# Reshaping a Nanobody Against LSm6, One Step at a Time

The target is the U6 snRNA-associated Sm-like protein LSm6 from Pezizomycotina.

Target sequence: MSAEPESAPNGDSGDARDPSGFLSEIIGAPVTVKLNSGVVYKGELQSVDGYMNIALEDSKEFVDGKLRRNYGDAFIRGNNVMYISADAAQ

Starting nanobody, with residues numbered sequentially along the chain: QVKLEESGGGLVQAGGSLRLSCAASGSTLSIYGMGWFRQAPGKEREFVADINLIVDKTYYADSVKGRFTIYRDNYKNTVYLQMNSLKPEDTAVYYCNAYVFGRPDPYWGQGTQVTVSS

The two are predicted to dock like this:
Amino acid sequence: MSAEPESAPNGDSGDARDPSGFLSEIIGAPVTVKLNSGVVYKGELQSVDGYMNIALEDSKEFVDGKLRRNYGDAFIRGNNVMYISADAAQ
Amino acid sequence: QVKLEESGGGLVQAGGSLRLSCAASGSTLSIYGMGWFRQAPGKEREFVADINLIVDKTYYADSVKGRFTIYRDNYKNTVYLQMNSLKPEDTAVYYCNAYVFGRPDPYWGQGTQVTVSS
Repeated sequence: MSAEPESAPNGDSGDARDPSGFLSEIIGAPVTVKLNSGVVYKGELQSVDGYMNIALEDSKEFVDGKLRRNYGDAFIRGNNVMYISADAAQ
Repeated sequence: QVKLEESGGGLVQAGGSLRLSCAASGSTLSIYGMGWFRQAPGKEREFVADINLIVDKTYYADSVKGRFTIYRDNYKNTVYLQMNSLKPEDTAVYYCNAYVFGRPDPYWGQGTQVTVSS
């Protein structure tokens, strides 16, 4: 996967994982999602689609470190995501 | 943007060990996966190992399982490849890559040479 990612045929796999392989590993986990706007959502990752759009269950919205509202099910567009981190079940 | 810098390559005898490092700089919080590939002269680039940086799950090519370990340094955004029981067929240029949110293609480093003499 050097300068031309699409040069490797999909059917050959070569054991390399694509982005969806990484994101599927976090489904079902409690996560923190920080948006480019600075808004933070905490919830259980329910699904991720091929455009990296994210569905959270039992989500809470935080602004400036303070809980702003309980959202329940939330849909977050992938282009708004700055990062996702897994929350520890501490 | 993200920049990747590999280090730790060199010459080692068969059966020996090396540790490669890949230091990421720039917008590193958006990195969700990092990995290692290698390319020997006259061969196609092949996958070696990767790590999911969100949940720390790892994945290895069959040819390196049990000998190589990928892990990360949470403090410095650096990923390591510990290579043990090295064989001459492990000789290659080793490349680090990183996947980031908002971008379909990974970033790549410039590579570090590993040479295993018999």

All the structures and binding outcomes described here were computed; none was measured in a laboratory.

## Step 1: Ile51→Tyr/Ile54→Arg

Both mutations fell in CDR2 of the starting nanobody, which served as the first working design. Ile51 only grazed the target's Phe22, while Ile54 lay against the target's Ile26, Ile84, Ser85 and Ala86. Computed binding went down sharply, and the working design was kept. The model gave no reliable placement for the new side chains. Arginine's charge was probably a poor match for the largely nonpolar surface that Ile54 had covered.

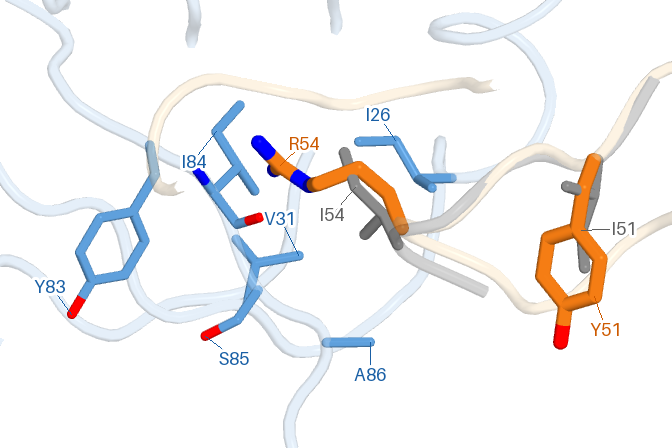
Ile51→Tyr/Ile54→Arg laid onto the earlier design's pose, with the old side chains in gray, the new ones in orange and target residues including Ile26, Ile84, Ser85 and Ala86 in blue. Only one of the repeated predictions is pictured each time, with dashes for its possible hydrogen bonds; the text goes by what most predictions agree on, which may be fewer bonds.

## Step 2: Val55→Lys/Lys57→Asn

These CDR2 mutations replaced Val55, which rested on the target's Ile26, and Lys57, which lay along the target's Glu25. The pair was predicted to be deleterious, so the working design stayed as it was. No trustworthy new contacts could be read from the model. A likely factor is that lysine brought a charge to the place where valine had met a nonpolar isoleucine.

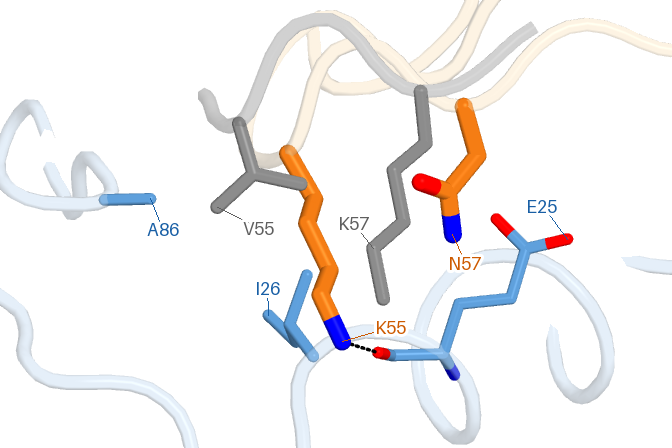
Val55→Lys/Lys57→Asn beside the target's Glu25, Ile26 and Ala86.

## Step 3: Asn52→Met/Val55→Phe

Asn52, in CDR2, used its side chain to hydrogen-bond to the target's Phe22 backbone and to Glu25, and it also touched the Phe22 side of the site. Val55 again met Ile26. The calculation strongly disfavored this pair, and neither mutation was carried forward. The new arrangement could not be modelled with confidence. Methionine cannot replace asparagine's side-chain hydrogen bonds, which may account for part of the loss.

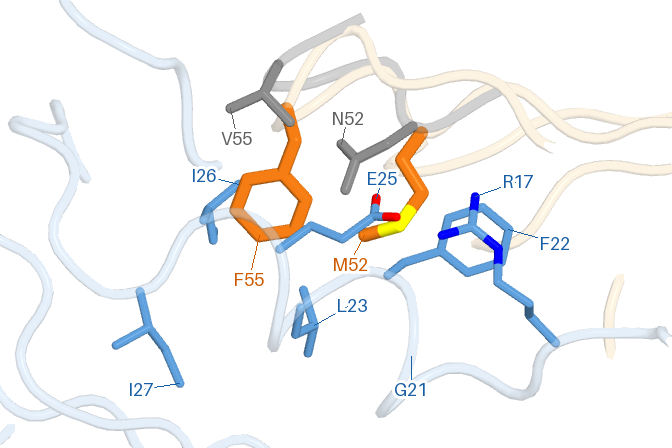
Asn52→Met/Val55→Phe laid onto the earlier design's pose, near the target's Phe22, Glu25 and Ile26.

## Step 4: Ser30→Leu/Tyr59→Ile

Ser30, in CDR1, hydrogen-bonded through its side chain to the target's Met82 backbone. Tyr59, in CDR2, lay against the target's Asp15 and Arg17. The double mutant ranked better than the working design and replaced it, so Leu30 and Ile59 were carried forward. Leu30 made only slight contact with the target's Met52 and Met82, and Ile59 only grazed Arg17 and Glu25. The whole pose shifted: the binder's Phe37 gained contact with Gly14 and Asp15, and its Tyr99 with Ala16. Leucine's nonpolar side chain may suit the two methionines, but this step could not separate its effect from that of Ile59.

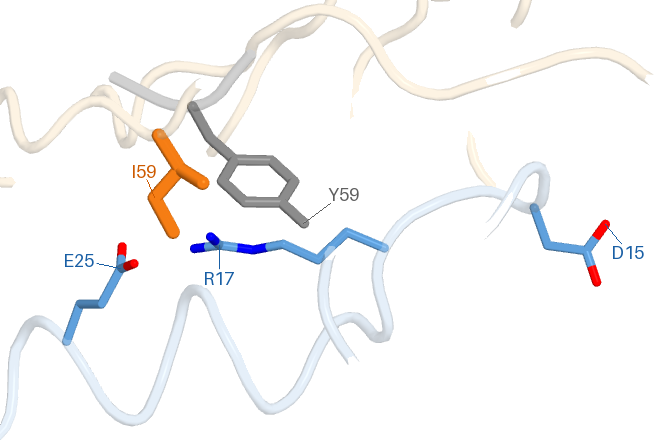
Tyr59→Ile near the target's Asp15, Arg17 and Glu25.

## Step 5: Asp50→Glu/Asn97→Tyr

Asp50, in CDR2, formed a salt bridge with the target's Arg17 and touched Phe22. Asn97, in CDR3, just reached the target's Ala16. Computed binding fell steeply, and the working design was retained. Yet Glu50 kept both the salt bridge and the Phe22 contact, Tyr97 brushed Phe22, and the binder's Lys57 even gained a salt bridge with the target's Glu25. The contacts do not explain the size of the drop.

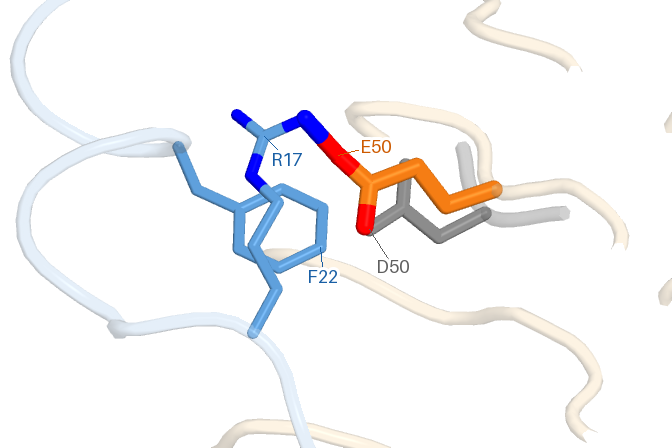
Asp50→Glu beside the target's Arg17 and Phe22.

## Step 6: Leu30→Ser/Gly33→Ala/Leu53→Trp

This step returned position 30 to its original serine and added two further mutations. Leu30 had slight contact with the target's Met52 and Met82, Gly33 in CDR1 grazed Phe22, and Leu53 in CDR2 had no lasting contact with the target. The triple mutant ranked far worse, leaving the working design unchanged. Its pose was too uncertain to interpret, and the loss cannot be divided among the three mutations.

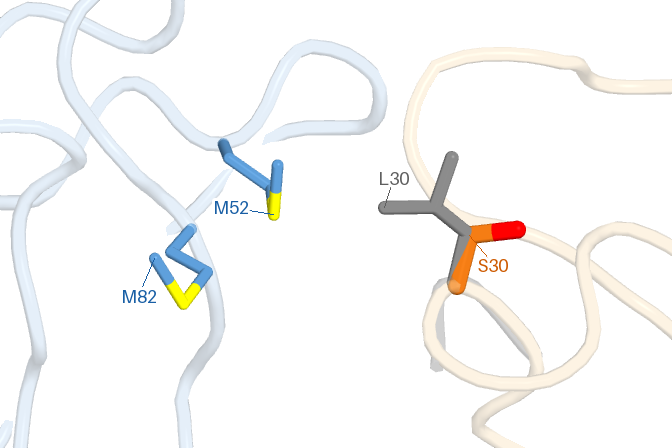
Leu30→Ser laid onto the earlier design's pose, near the target's Met52 and Met82.

## Step 7: Tyr32→Phe/Val55→Ile

In CDR1, Tyr32 lay against the target's Phe22 and Leu23. In CDR2, Val55 touched Glu25 and Ile26. The two mutations together were predicted to be neutral, and they were not adopted. Phe32 kept its neighbors and also met the target's Pro19, while Ile55 held the same contacts as valine. The similar size and nonpolar character of valine and isoleucine fit this small effect.

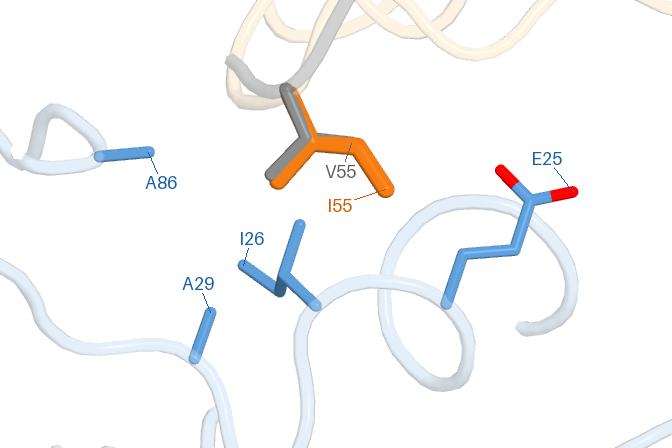
Val55→Ile near the target's Glu25, Ile26, Ala29 and Ala86.

## Step 8: Ile54→Met/Gly102→Ser

Ile54 rested on the target's Ile26, Ile84 and Ser85. Gly102, in CDR3, shared a backbone-to-backbone hydrogen bond with the target's Gly50. The calculation disfavored the pair by a wide margin, and the working design stood. Met54 moved toward Phe22 and Leu23, keeping Ile26 but losing Ile84 and Ser85, and Ser102 no longer held on to the target. The lost hydrogen bond probably contributed, though the shift at position 54 may have done so too.

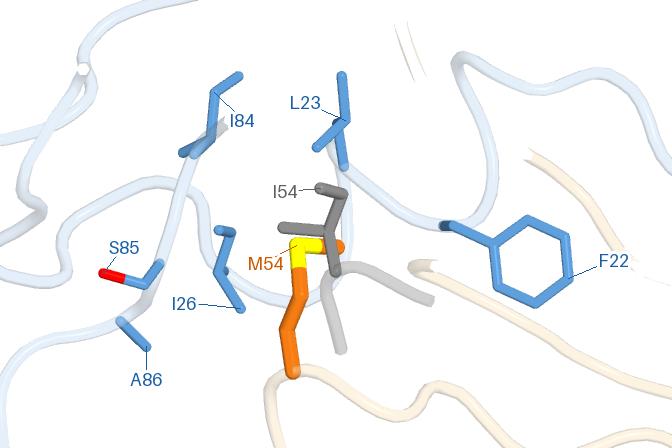
Ile54→Met among the target's Phe22, Leu23, Ile26, Ile84, Ser85 and Ala86.

## Step 9: Asp50→Trp/Ile59→Gln

Here the Asp50 salt bridge to the target's Arg17 was put to the test again, alongside Ile59, which only skimmed Arg17 and Glu25. The double mutant was predicted to be strongly deleterious and was dropped. The model offered no dependable view of either new side chain. Tryptophan carries no negative charge to pair with Arg17, a likely part of the cost.

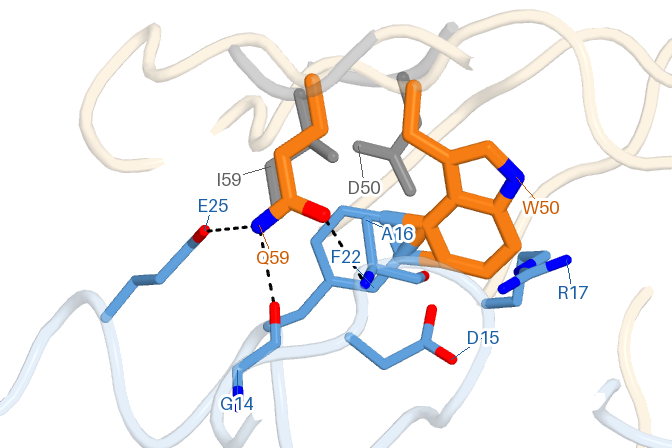
Asp50→Trp/Ile59→Gln near the target's Asp15, Ala16, Arg17, Phe22 and Glu25.

## Step 10: Val55→Ile/Ile59→Tyr

Val55 touched the target's Glu25 and Ile26; Ile59 made slight contact with Arg17 and Glu25. Changing Ile59 to tyrosine restored the starting residue. Computed binding stayed about level, so the working design did not change. Tyr59 now hydrogen-bonded to Glu25 and lay against it, but the pose shifted and the binder's Phe37 and Lys57 lost some contacts. Those gains and losses may have offset each other. The result also hints that Ile59 was not the main source of the gain in step 4.

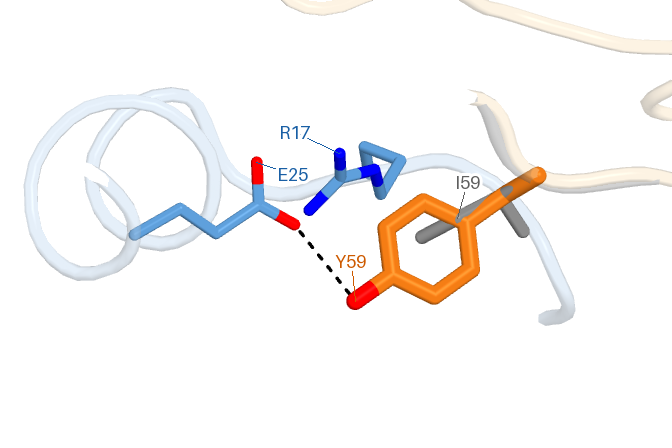
Ile59→Tyr with the old binder laid onto the new pose, near the target's Arg17 and Glu25.

## Step 11: Tyr32→Phe/Pro104→Arg

Tyr32 contacted the target's Phe22 and Leu23, while Pro104, in CDR3, barely reached Pro19. The pair ranked about the same as the working design and was not carried forward. Phe32 again added Pro19 to its contacts, and Arg104 remained at the fringe, close to that same proline. With so little contact at position 104, a small effect there would be unsurprising.

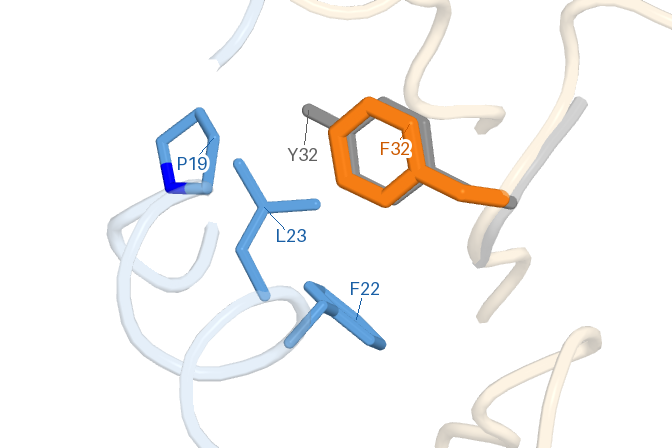
Tyr32→Phe beside the target's Pro19, Phe22 and Leu23.

## Step 12: Asp50→Trp/Tyr99→Ile

Asp50 held its salt bridge with the target's Arg17. Tyr99, in CDR3, touched Ala16, Arg17 and Phe22, and its side chain hydrogen-bonded to the Arg17 backbone. Computed binding dropped heavily, and the working design remained in place. No clear pose emerged. Isoleucine cannot make tyrosine's side-chain hydrogen bond, which probably added to the loss of the Asp50 charge.

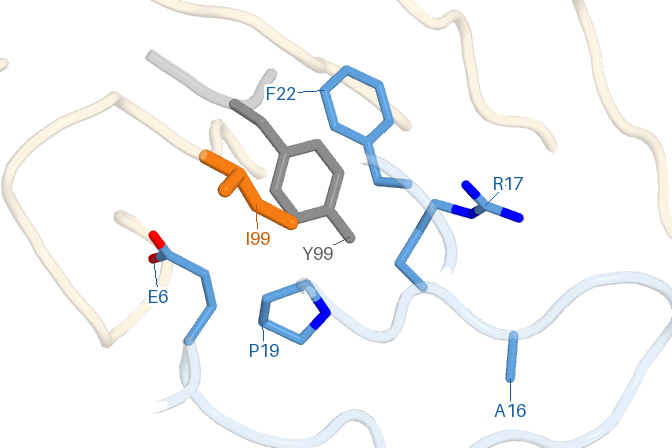
Tyr99→Ile near the target's Ala16, Arg17, Pro19 and Phe22.

## Step 13: Phe101→Ile/Gly102→Asn

Both mutations lay in CDR3. Phe101 contacted the target's Leu23, Gly50, Met52 and Ile84, and Gly102 made its backbone hydrogen bond with Gly50. The pair was strongly disfavored by the calculation, and both original residues were kept. The new contacts were not resolved. Isoleucine is smaller than phenylalanine and lacks its aromatic ring, so it may have filled this nonpolar area less well.

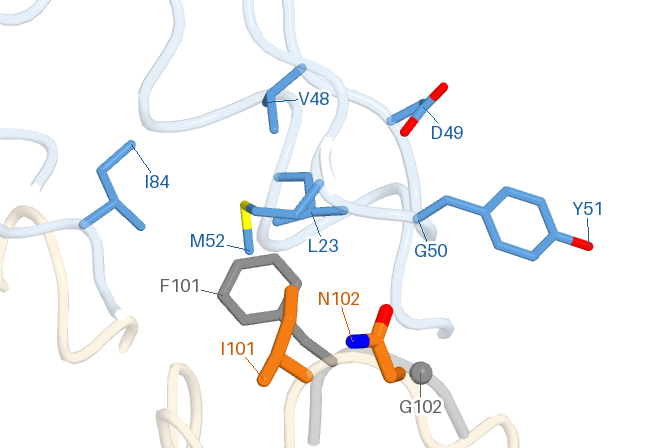
Phe101→Ile/Gly102→Asn near the target's Leu23, Gly50, Met52 and Ile84.

## Step 14: Lys57→Ser/Phe101→Asn

Lys57 lay along the target's Glu25, and Phe101 occupied the same nonpolar neighborhood as before. This combination ranked far worse, so the working design was untouched. The predicted placement was again too unsure to describe. Polar asparagine was probably ill suited to the surroundings of Leu23, Met52 and Ile84, though the loss of lysine's charge could also have mattered.

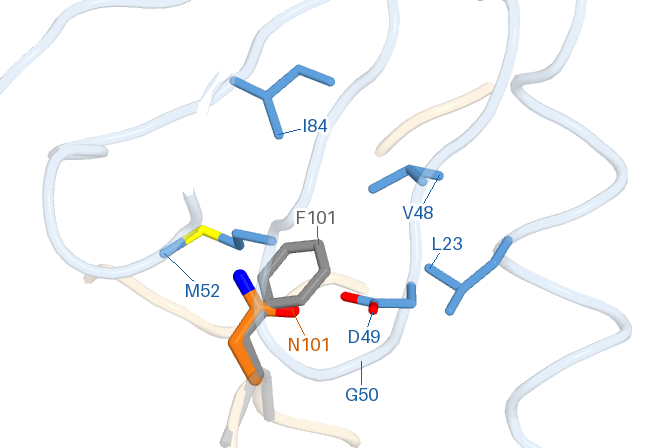
Phe101→Asn laid onto the earlier design's pose, near the target's Leu23, Gly50, Met52 and Ile84.

## Step 15: Tyr32→Phe/Val55→Ile/Ile59→Tyr

Three mutations seen earlier were now combined. Tyr32 touched the target's Phe22 and Leu23, Val55 met Glu25 and Ile26, and Ile59 grazed Arg17 and Glu25. Together they were predicted to be neutral, and the working design was kept. Phe32 gained Pro19, Ile55 matched valine's contacts, and Tyr59 hydrogen-bonded to Glu25, while the binder's Lys57 lost its contact with that glutamate.

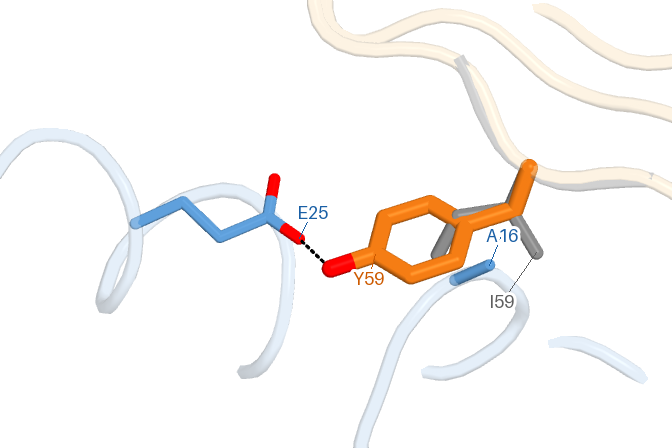
Ile59→Tyr with the old binder laid onto the new pose, near the target's Ala16 and Glu25.

## Step 16: Asp50→Pro/Ile51→Met/Pro104→Ser

Asp50 again supplied the salt bridge to the target's Arg17, whereas Ile51 and Pro104 only skimmed Phe22 and Pro19, respectively. Computed binding went down by a large amount, and none of the three mutations was adopted. Pro50 had only faint contact with Ala16, Arg17 and Phe22, while Met51 and Ser104 stayed as peripheral as their predecessors. The missing charge at position 50 is the likeliest contributor, though the mutations were not tested separately.

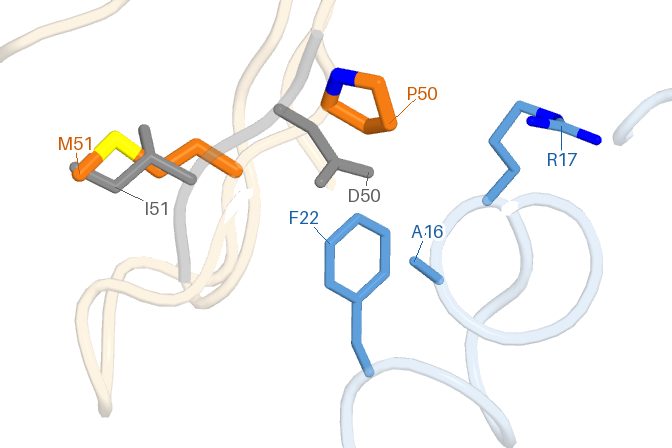
Asp50→Pro/Ile51→Met beside the target's Ala16, Arg17 and Phe22.

## Step 17: Asp50→Ile/Tyr99→Trp

This step replaced the salt-bridging Asp50 together with Tyr99, which touched the target's Ala16, Arg17 and Phe22 and hydrogen-bonded to the Arg17 backbone. The pair was predicted to be strongly deleterious, and the working design held. Neither new side chain was placed reliably. Isoleucine cannot form a salt bridge with Arg17, but how well Trp99 would do beside an intact Asp50 remained unknown.

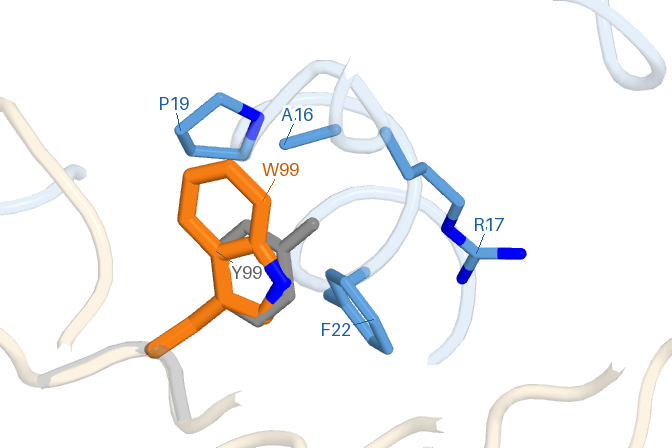
Tyr99→Trp laid onto the earlier design's pose, near the target's Ala16, Arg17, Pro19 and Phe22.

## Step 18: Tyr32→Phe/Leu53→Ala/Ile59→Tyr

Tyr32 contacted the target's Phe22 and Leu23, Leu53 had no lasting contact, and Ile59 brushed Arg17 and Glu25. The triple mutant was favored by the calculation and became the working design, carrying Phe32, Ala53 and Tyr59 forward with Leu30. Phe32 reached Pro19 as well, Tyr59 lay against Arg17, and the binder's Ile54 regained Ala86. Ala53 still touched nothing on the target. Step 15 had paired Phe32 and Tyr59 with Ile55 and gained nothing, which points toward Ala53, but the difference at position 55 leaves that open. The contacts themselves do not settle the matter.

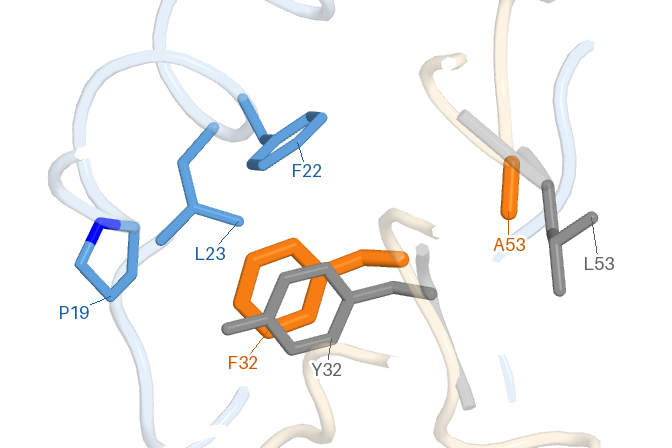
Tyr32→Phe/Leu53→Ala near the target's Pro19, Phe22 and Leu23.

## Step 19: Lys57→Tyr/Tyr99→Leu

Lys57 lay along the target's Glu25. Tyr99 touched Ala16, Pro19 and Phe22 and kept its side-chain hydrogen bond to the Arg17 backbone. Computed binding fell far below that of the working design, which was retained. The altered interface could not be modelled with confidence. Leucine has no hydroxyl with which to keep the hydrogen bond, a probable part of the loss.

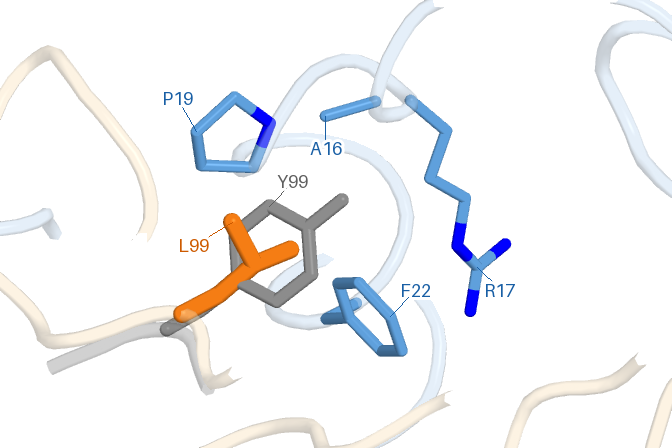
Tyr99→Leu laid onto the earlier design's pose, near the target's Ala16, Arg17, Pro19 and Phe22.

## The best design

The design from step 18 finished as the best overall, and it was predicted to bind far better than the start. It differs from the starting nanobody by Ser30→Leu, Tyr32→Phe and Leu53→Ala; position 59 returned to its original tyrosine. Confidence in its modelled interface is moderate.

Final sequence: QVKLEESGGGLVQAGGSLRLSCAASGSTLLIFGMGWFRQAPGKEREFVADINAIVDKTYYADSVKGRFTIYRDNYKNTVYLQMNSLKPEDTAVYYCNAYVFGRPDPYWGQGTQVTVSS

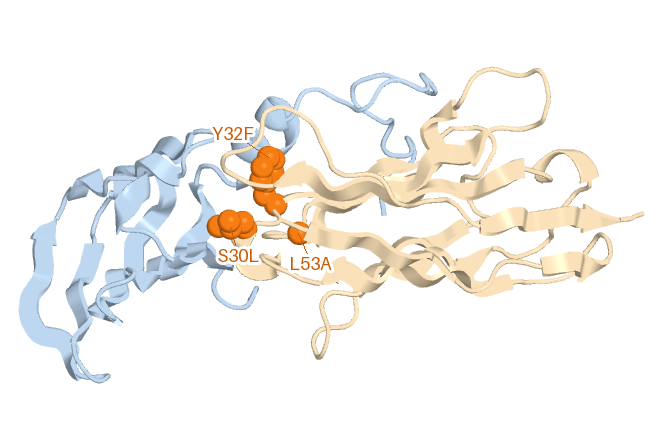
The whole final complex, with the target in pale blue, the binder in pale orange and the side chains that differ from the start as orange spheres.

## What this target wants from a binder

The predictions favor a binder that joins a nonpolar core to a few well-placed polar contacts. At position 50, they favor aspartate, which pairs with the target's Arg17. Every replacement came with a large predicted loss, even glutamate, which kept the salt bridge, although each was tested alongside other mutations.

Position 99 appears to want tyrosine, which combines an aromatic surface with a hydrogen bond to the Arg17 backbone. Isoleucine, tryptophan and leucine all fared badly there, but always with a second mutation at an important position. Asn52 is best kept for its hydrogen bonds to Phe22 and Glu25, on the evidence of a single paired test.

The nonpolar core rests on Phe101, near the target's Leu23, Met52 and Ile84, and on Ile54, near Ile26 and Ala86. The predictions give no support for a smaller or polar residue at 101, or for arginine or methionine at 54. Position 55 tolerated isoleucine in place of valine, while pairs that put lysine or phenylalanine there scored worse. Phe32 fits beside Pro19, Phe22 and Leu23, though it was neutral in several combinations. Leu30 probably helps near Met52 and Met82.

Gly102 is best left alone, since its backbone meets that of Gly50 and both substitutions accompanied large losses. Lys57 suits the acidic Glu25, and no pair that removed it did well. Position 59 is more forgiving: tyrosine and isoleucine both appeared in favored designs. At position 53, which touches nothing, small alanine looks preferable to bulky tryptophan, although neither was tested alone. One feature was never tested: the binder's Asp62 sits near the target's Asp12, and two like charges so close may be worth relieving.